# Nanobody mutations against a Neptuniibacter antidote protein

The target is a predicted plasmid maintenance system antidote protein from Neptuniibacter.

Target sequence: MKILNGPPSVGEMIEELYLKPSRLDHSDAAEICQIDETLIGKIISGEEKIGYELAFKLAKGFNTTHSFWLNIQEDFDRADKGGSV

Starting nanobody, numbered sequentially along the chain shown: QVQLVESGGGLVQAGDSLRLACAASGITSGISYMGWFRQAPGKEREYIARIKIKDGSTYYADSVKGRYTISRDNAKNTAYLQMNSLKPEDTANYYCAALDLRLGNYGLDSPNYWGQGTQVTVSS

Structure prediction before any mutation:
């Protein structure tokens, strides 16, 4: 049996790197990334996984590469699957 | 581009009130926040208040909390700073600032647009 601390989720990275340091909320993230506010909330909570299109929007909004976000999602999913199996 | 013009500054006595206005013109539809900084002679610029244009939520520095109120009139693209119970230490140049989150600046100290400033002088 194992308990994993695991890599951060996409949502955790958005919160910790971009929102909390500047005292911004989810509607600000929506505006920064040009993502519907309901959808950005689901991304942050982990209810919605990101694909290529959302990764591109996050990249443009937060001035990163889209690969940055896709790798976060992939690392999270891999650790989660390993923890669940 | 956006231009910000402050008004309402002046010389007042301790205990008085003043109301500053900041009118935004140009392409204002993208403004996410409007706010106020002040700078007293020989001191660092201080971020004192901001208002989120979309929902009206506010932030105040501890130095002015309870005495200052920021508000907005979205139809006029104007933010107001009501300053009550003024003290000599409130003497400063007051600068309006605006932040457009879509321009990639989201630090509190890095607004996209600045006004020219309006002087507030509070005598004893």
């Amino acid at each position: 049996m194992k308990i994993l601390n695991g890599p951060p989720s996409v949502g955790e990275m958005i919160e910790e790197l971009y929102l909390k340091p500047s005292r911004l909320d989810h509607s600000d993230a929506a505006e920064i990334c040009q993502i519907d506010e309901t959808l950005i909330g689901k991304i942050i909570s982990g209810e919605e996984k990101i694909g290529y299109e959302l990764a591109f929007k996050l990249a443009k909004g937060f001035n990163t590469t889209h690969s940055f976000w896709l790798n976060i999602q992939e690392d999270f999913d891999r650790a989660d699957k390993g923890g669940s199996v | 581009q956006v231009q910000l013009v402050e008004s309402g500054g002046g010389l007042v006595q301790a205990g008085d009130s003043l109301r500053l206005a900041c009118a935004a013109s140009g392409i204002t539809s993208g403004i996410s926040y409007m706010g106020w900084f002040r700078q007293a002679p020989g001191k660092e610029r201080e971020y004192i208040a901001r208002i989120k244009i979309k929902d009206g939520s506010t932030y105040y520095a501890d130095s002015v909390k309870g005495r200052y109120t920021i508000s907005r009139d979205n139809a006029k693209n104007t933010a107001y700073l009501q300053m009550n119970s003024l003290k000599p230490e409130d003497t400063a140049n007051y600068y309006c600032a605006a932040l457009d989150l879509r321009l990639g600046n989201y630090g509190l100290d890095s607004p996209n647009y600045w006004g020219q400033g309006t002087q507030v002088t509070v005598s004893s």

Structures and outcomes on this page are alike computed, so read every binding effect as a model's prediction, not as an experimental finding.

## Trial 1: L101K

L101K, in CDR3, is predicted to be strongly deleterious against the starting design, which stays the incumbent. In the incumbent, L101 packs against the target's L24, D28 and I32. With lysine there, the model settles on no trustworthy placement, so the new contacts cannot be read. A likely reason is that a charged side chain is a poor substitute for a greasy one beside L24 and I32.

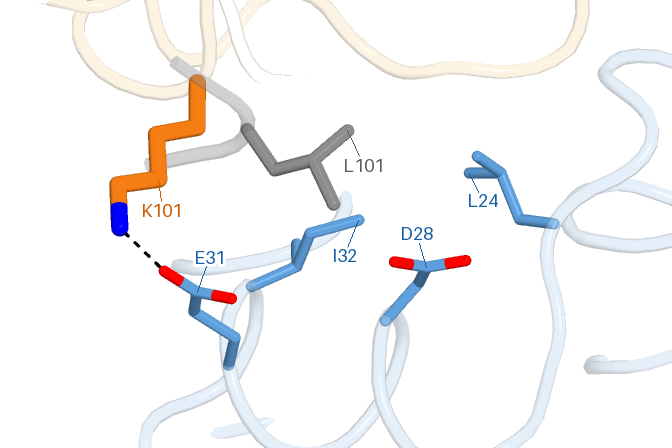
L101K in close-up, with the old side chain gray, the new one orange and the target's L24, D28, E31 and I32 blue. Throughout, dashed lines are the polar contacts of just the one model drawn; a bond that most other predictions lack is treated as absent in the text.

## Trial 2: K54R

K54R, in CDR2, is predicted to be neutral, and the incumbent is kept. K54 only grazes the target's S27. The arginine grazes S27 and E31, without a firm contact to either. Both side chains are long and positively charged, which probably explains why so little changes.

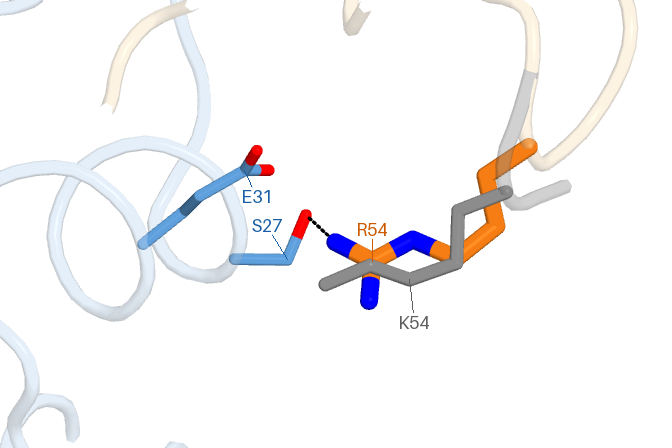
K54R near the target's S27 and E31.

## Trial 3: Y59F/L101I

This pair joins a CDR2 mutation, Y59F, to a CDR3 mutation, L101I. Together they are predicted to be neutral, and neither is carried forward. Y59 has only a marginal contact with the target's R23, while F59 packs on it. I101 still packs on D28 and I32 and adds E31, but it gives up L24. Elsewhere, the binder's S32 loses its hydrogen bond to E31. Isoleucine is as greasy as leucine and similar in size, which may be why the pair is tolerated, though the trial cannot show whether one mutation offsets the other.

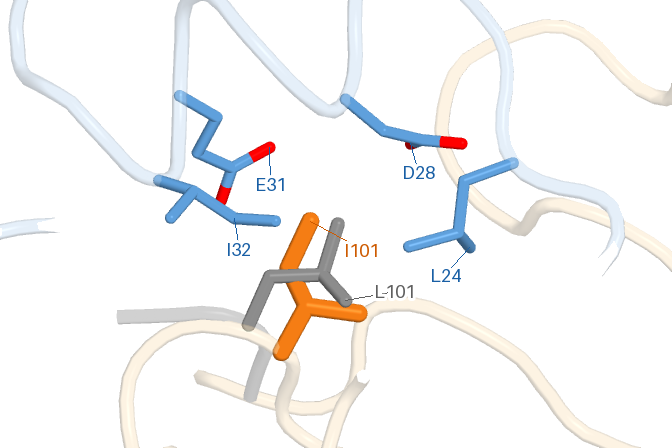
L101I beside the target's L24, D28, E31 and I32.

## Trial 4: Y33F/L101Y

Y33F, in CDR1, is combined with L101Y, in CDR3. The pair is predicted to be strongly deleterious, so the incumbent does not change. Before the mutations, Y33 packs on the target's L24 and D28 and hydrogen-bonds to D28, and L101 packs on L24, D28 and I32. Afterwards neither residue has a reliable modelled position. Tyrosine may be too large or too polar for the place leucine occupies, but this trial alone cannot separate the two mutations.

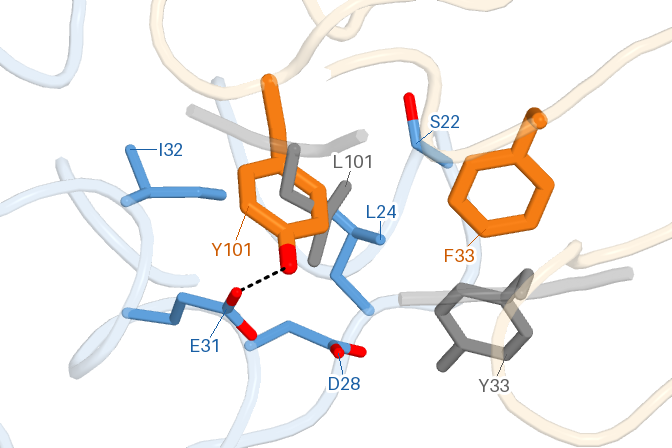
Y33F and L101Y, with the target's S22, L24, D28, E31 and I32.

## Trial 5: Y33F/S110E

Y33F returns, this time with S110E in CDR3. The pair is predicted to be beneficial and becomes the incumbent. F33 keeps its packing on the target's L24 but loses the contacts with D28, including the hydrogen bond. Residue 110 has no steady contact with the target before or after, and the binder's K52 loses a hydrogen bond to S27. On contacts alone the design looks poorer, so they do not explain the gain, and the credit cannot be divided between the two mutations. The result does show that Y33F is tolerated in this pairing, which shifts suspicion in trial 4 towards L101Y.

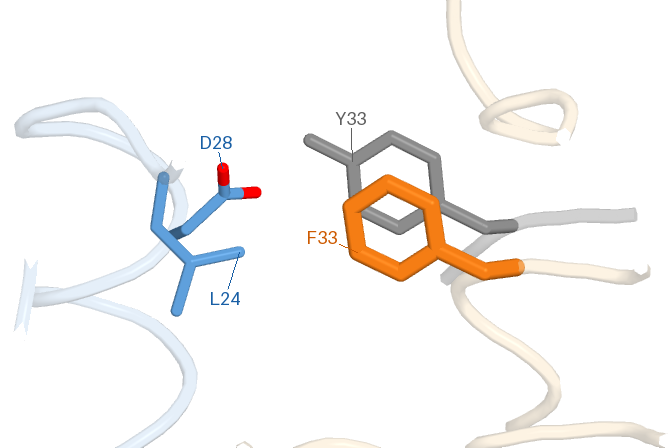
Y33F beside the target's L24 and D28.

## Trial 6: Y59E/D100N/Y106F

Three mutations enter together: Y59E in CDR2, and D100N and Y106F in CDR3. The set is predicted to be strongly beneficial, and all three join Y33F and S110E in the new incumbent.

Y59 already packs on the target's R23; E59 keeps that packing and adds a salt bridge. D100 sits close to E31, a like charge, and the uncharged N100 removes that clash without making a steady contact of its own. F106 retains the packing of Y106 on Y18, I32 and F62. A hydrogen bond from Y106 to the backbone of F62 disappears, while the backbone of residue 106 now bonds to S22. K52 also regains its hydrogen bond to S27. Better charge matching is a plausible reason for the gain, but the trial does not show how much each mutation contributes.

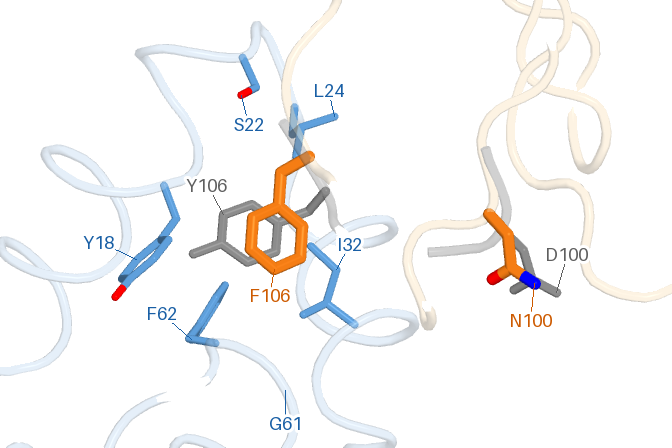
D100N and Y106F, with the target's Y18, S22, L24, I32, G61 and F62.

## Trial 7: F33L/R102E/F106G

F33L in CDR1 is tried with R102E and F106G in CDR3. The combination is predicted to be strongly deleterious, and the incumbent stands. Beforehand, F33 packs on the target's L24 and D28, R102 packs on E31 and Q34 with a hydrogen bond to Q34, and F106 packs on Y18, I32 and F62. None of the three replacements can be placed with confidence. Glycine has no side chain to fill the role of F106, and R102E puts a negative charge where E31 is the neighbor; either could contribute, and the trial does not say which matters more.

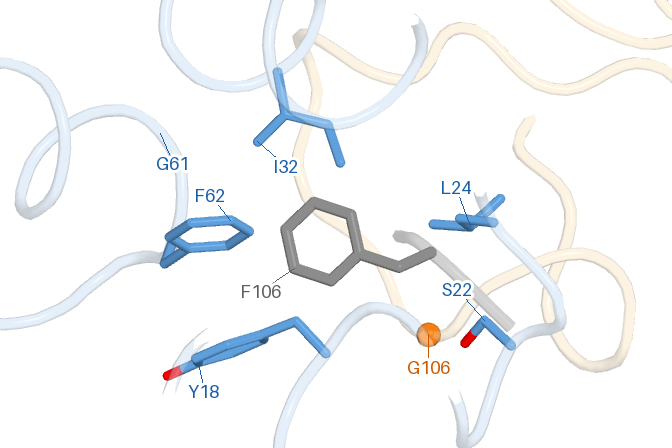
F106G laid onto the earlier design's pose, with the target's Y18, S22, L24, I32, G61 and F62.

## Trial 8: G30Q

G30Q, in CDR1, is predicted to be deleterious and is not kept. G30 makes only a slight contact with the target's E31, and Q30 makes no steady contact at all. So small a loss hardly accounts for the result, and the contacts offer no better explanation.

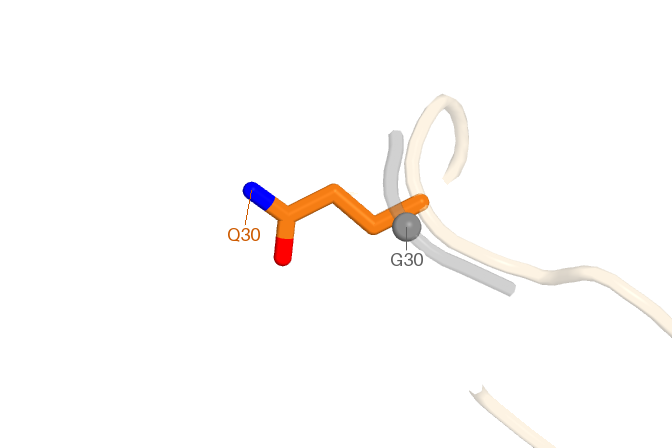
G30Q in CDR1, where no target residue is close enough to be drawn.

## Trial 9: E59Y

E59Y restores the starting residue at this CDR2 position and changes nothing else. It is predicted to be deleterious, so E59 stays. Both side chains pack on the target's R23, but only glutamate forms a salt bridge with it. Because the mutation is tested alone, it indicates that E59 accounts for part of the gain in trial 6, probably through its charge.

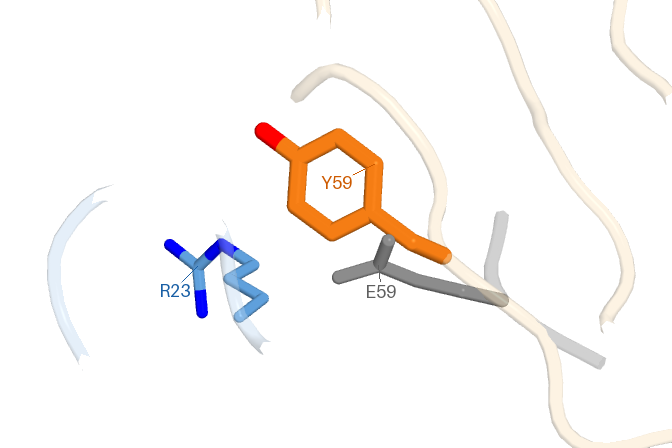
E59Y beside the target's R23.

## Trial 10: K54R

The mutation from trial 2 is repeated on the newer incumbent. Here K54R is predicted to be deleterious, and lysine is retained. K54 barely reaches the target's E31, whereas R54 gains a hydrogen bond to S27 and salt bridges with D28 and E31. Those contacts ought to look favorable, so they do not explain the decline. The trial is a useful caution: more modelled contacts need not mean stronger predicted binding.

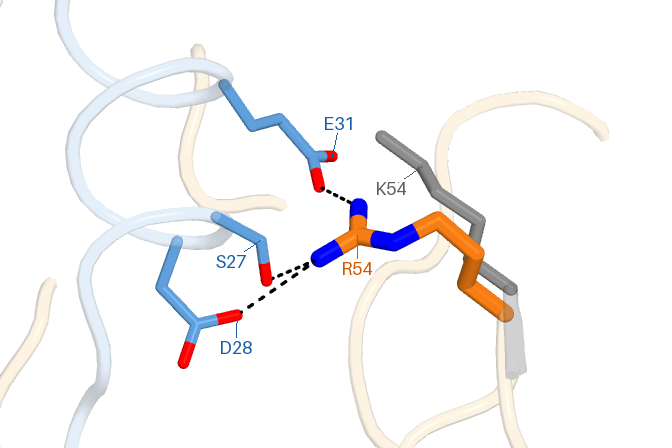
K54R, with the target's S27, D28 and E31.

## Trial 11: P111A

P111A, in CDR3, is predicted to be beneficial and becomes part of the incumbent, alongside Y33F, Y59E, D100N, Y106F and S110E. Neither proline nor alanine has a steady contact with the target here. Any benefit must therefore be indirect, and the contacts do not reveal how it arises.

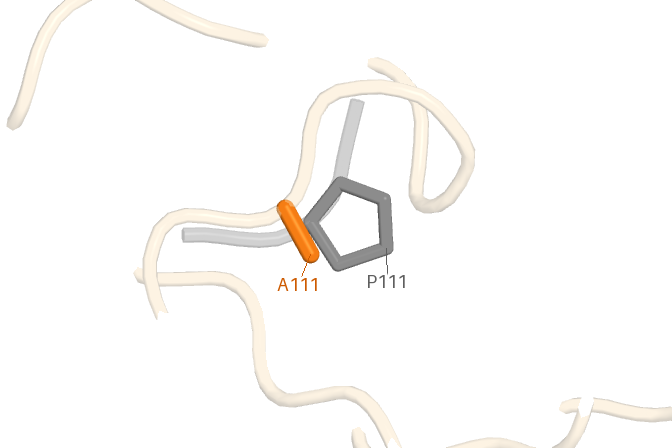
P111A in CDR3, where no target residue is close enough to be drawn.

## Trial 12: R50K

R50K, in CDR2, is predicted to be deleterious, leaving the incumbent unchanged. Both side chains hydrogen-bond to the backbone of the target's S22 and R23. R50 also packs on R23 despite the like charge, and K50 does not. The loss of arginine's broader packing surface is a reasonable explanation, and it seems to outweigh any relief from separating two positive charges.

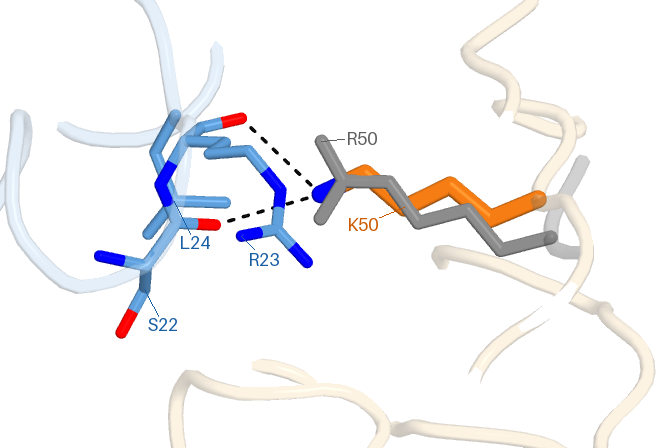
R50K beside the target's S22, R23 and L24.

## Trial 13: G107F

G107F, in CDR3, is predicted to be deleterious, and glycine is kept. G107 lightly touches the target's S22, while F107 packs on both P21 and S22. In the same model, the binder's D55 comes close to D25, a like charge. The added packing does not pay off, perhaps because a large ring is hard to accommodate where there was no side chain.

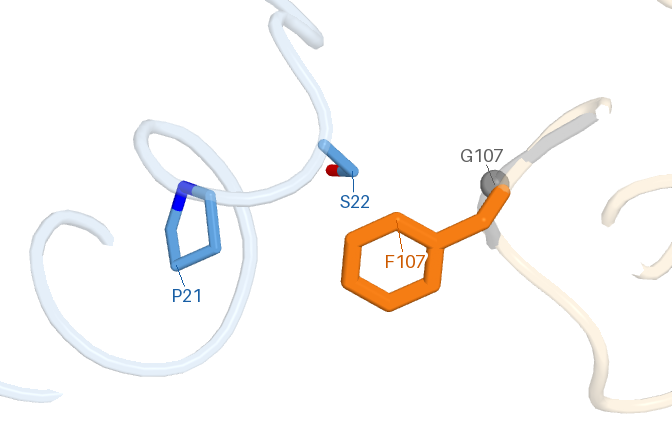
G107F, with the target's P21 and S22.

## Trial 14: L101F

L101F, tested alone, is predicted to be strongly deleterious, so the incumbent holds. L101 now packs on the target's L24, D28, E31 and I32; F101 keeps all of these except L24. Neighboring contacts suffer too, as R50 no longer packs on R23 and R102 no longer packs on E31. Phenylalanine is still greasy, so size or shape is the likelier problem.

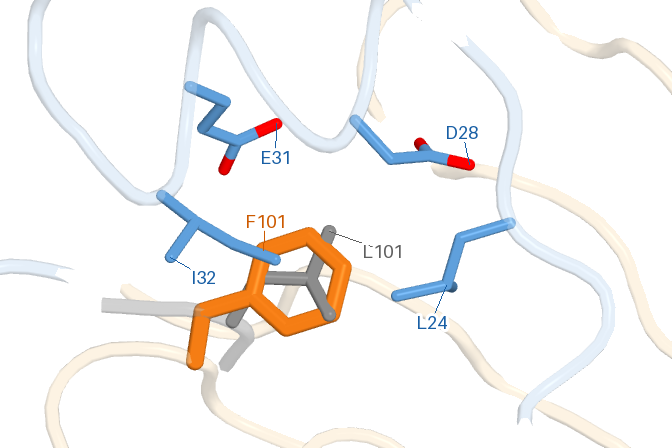
L101F among the target's L24, D28, E31 and I32.

## Trial 15: S32I/K52R

S32I in CDR1 and K52R in CDR2 are predicted to be strongly deleterious together, and neither is adopted. S32 hydrogen-bonds to the target's E31, and K52 forms salt bridges with D25 and D28. The model gives no dependable position for either replacement. Isoleucine's side chain cannot make the hydrogen bond that serine's does, which may matter, but the trial does not separate that loss from the effect of K52R.

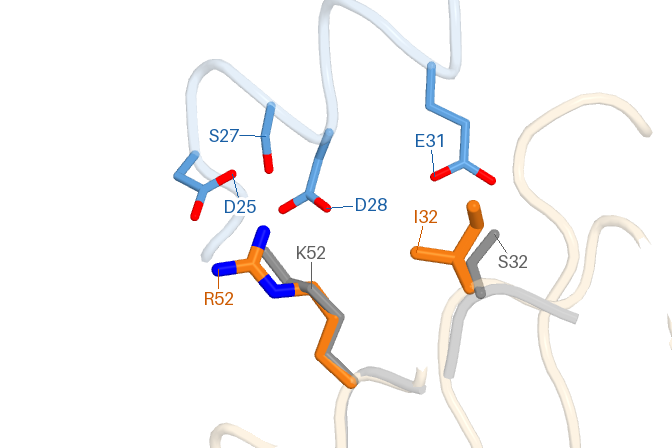
S32I and K52R laid onto the earlier design's pose, with the target's D25, S27, D28 and E31.

## Trial 16: G104E/F106W/G107V

All three of these mutations, G104E, F106W and G107V, lie in CDR3. Their combined effect is predicted to be strongly deleterious, and the incumbent remains. E104 gains only a faint contact with the target's N63, W106 packs on Y18, I32 and F62 just as F106 does, and V107 touches S22 as lightly as glycine. The losses fall elsewhere: L101 comes away from L24, and R102 from E31. Each new side chain is larger than the old one, so crowding in the loop may be the cause, but no single mutation can be blamed.

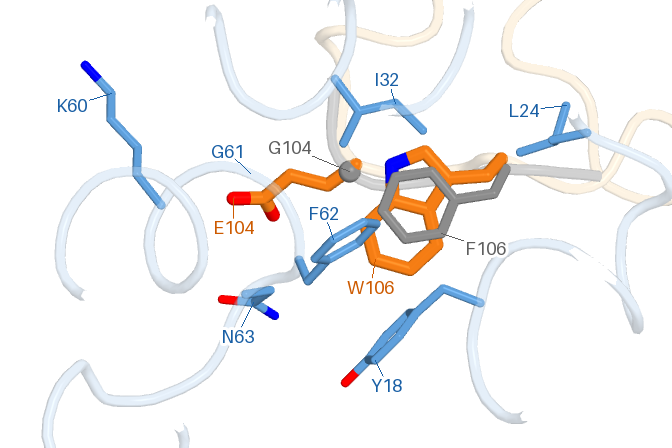
G104E and F106W, with the target's Y18, L24, I32, K60, G61, F62 and N63.

## Trial 17: R102G

R102G, a lone mutation in CDR3, is predicted to be strongly deleterious and is rejected. R102 packs on the target's E31 and Q34; G102 barely meets E31 and does not reach Q34. The simplest inference is that the long, positively charged side chain is valuable beside E31, and glycine offers nothing in its place.

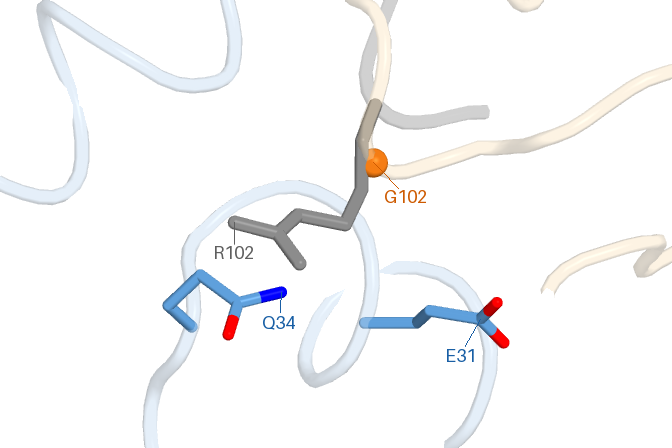
R102G beside the target's E31 and Q34.

## Trial 18: F33Y/L101V/F106H

This set restores tyrosine in CDR1 with F33Y and changes two CDR3 residues with L101V and F106H. It is predicted to be strongly deleterious, and the incumbent is retained. Y33 recovers its hydrogen bond to the target's D28. V101, however, keeps only E31 and I32, and H106 loses Y18, I32 and F62, leaving a weak touch on S22.

Other contacts appear, including Y47 packing on R23, but S32 loses its hydrogen bond to E31 and R50 its bonds to the backbone of S22 and R23. Smaller or more polar side chains probably serve the greasy contacts less well, though the three effects remain entangled.

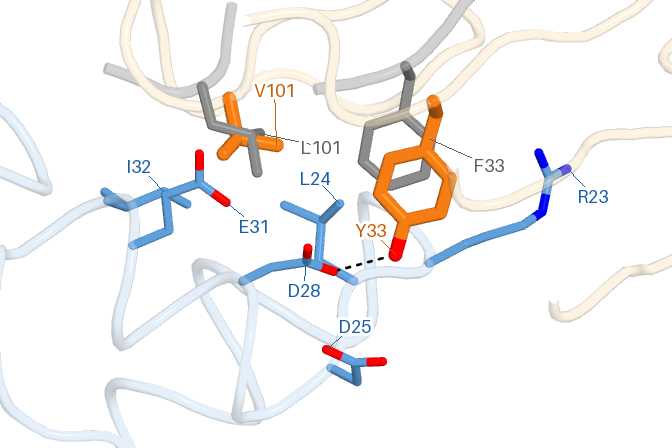
F33Y and L101V, with the target's R23, L24, D25, D28, E31 and I32.

## The final design

The overall best is the incumbent from trial 11, carrying Y33F, Y59E, D100N, Y106F, S110E and P111A. It is predicted to be strongly beneficial relative to the starting design.

Final nanobody: QVQLVESGGGLVQAGDSLRLACAASGITSGISFMGWFRQAPGKEREYIARIKIKDGSTEYADSVKGRYTISRDNAKNTAYLQMNSLKPEDTANYYCAALNLRLGNFGLDEANYWGQGTQVTVSS

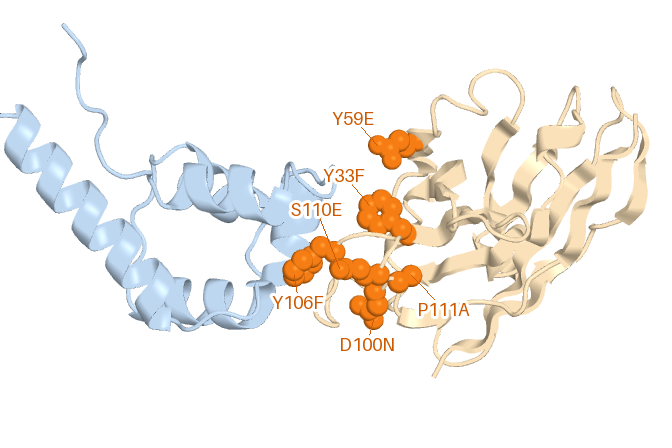
The whole final complex, with the target pale blue, the binder pale orange and the side chains that differ from the start shown as orange spheres.

## What this target wants from a binder

The predictions favor a greasy center with matched charges around it. At position 101, leucine is the safest choice, packing on L24, D28, E31 and I32. Lysine and phenylalanine each fail alone, and tyrosine and valine fail in combinations. Isoleucine is tolerated alongside Y59F. Position 106 favors an aromatic side chain against Y18, I32 and F62; phenylalanine is in the best design, while glycine, histidine and tryptophan appear only in failed sets. Phenylalanine also serves at 33, against L24 and D28, though its separate effect is unproven.

Around that center, the target's acidic D25, D28 and E31 suit positive side chains. R102 has the clearest support, K52 makes salt bridges to D25 and D28, and K54 is preferred to arginine in the later design. The target's R23 calls for the opposite charge at 59, where glutamate beats tyrosine directly. R50 is the exception: it works beside R23 by packing on it and bonding to the backbone, and lysine is not an equal replacement. S32 offers a hydrogen bond to E31 that seems worth keeping.

What to avoid is negative charge facing E31, although the support from D100N and R102E comes only from combined mutations. Bulk at G107 and glutamine at G30 are also disfavored. Finally, P111A helps without touching the target, and K54R gains contacts yet loses ground, so a contact list is a guide to predicted binding and not a substitute for testing each change.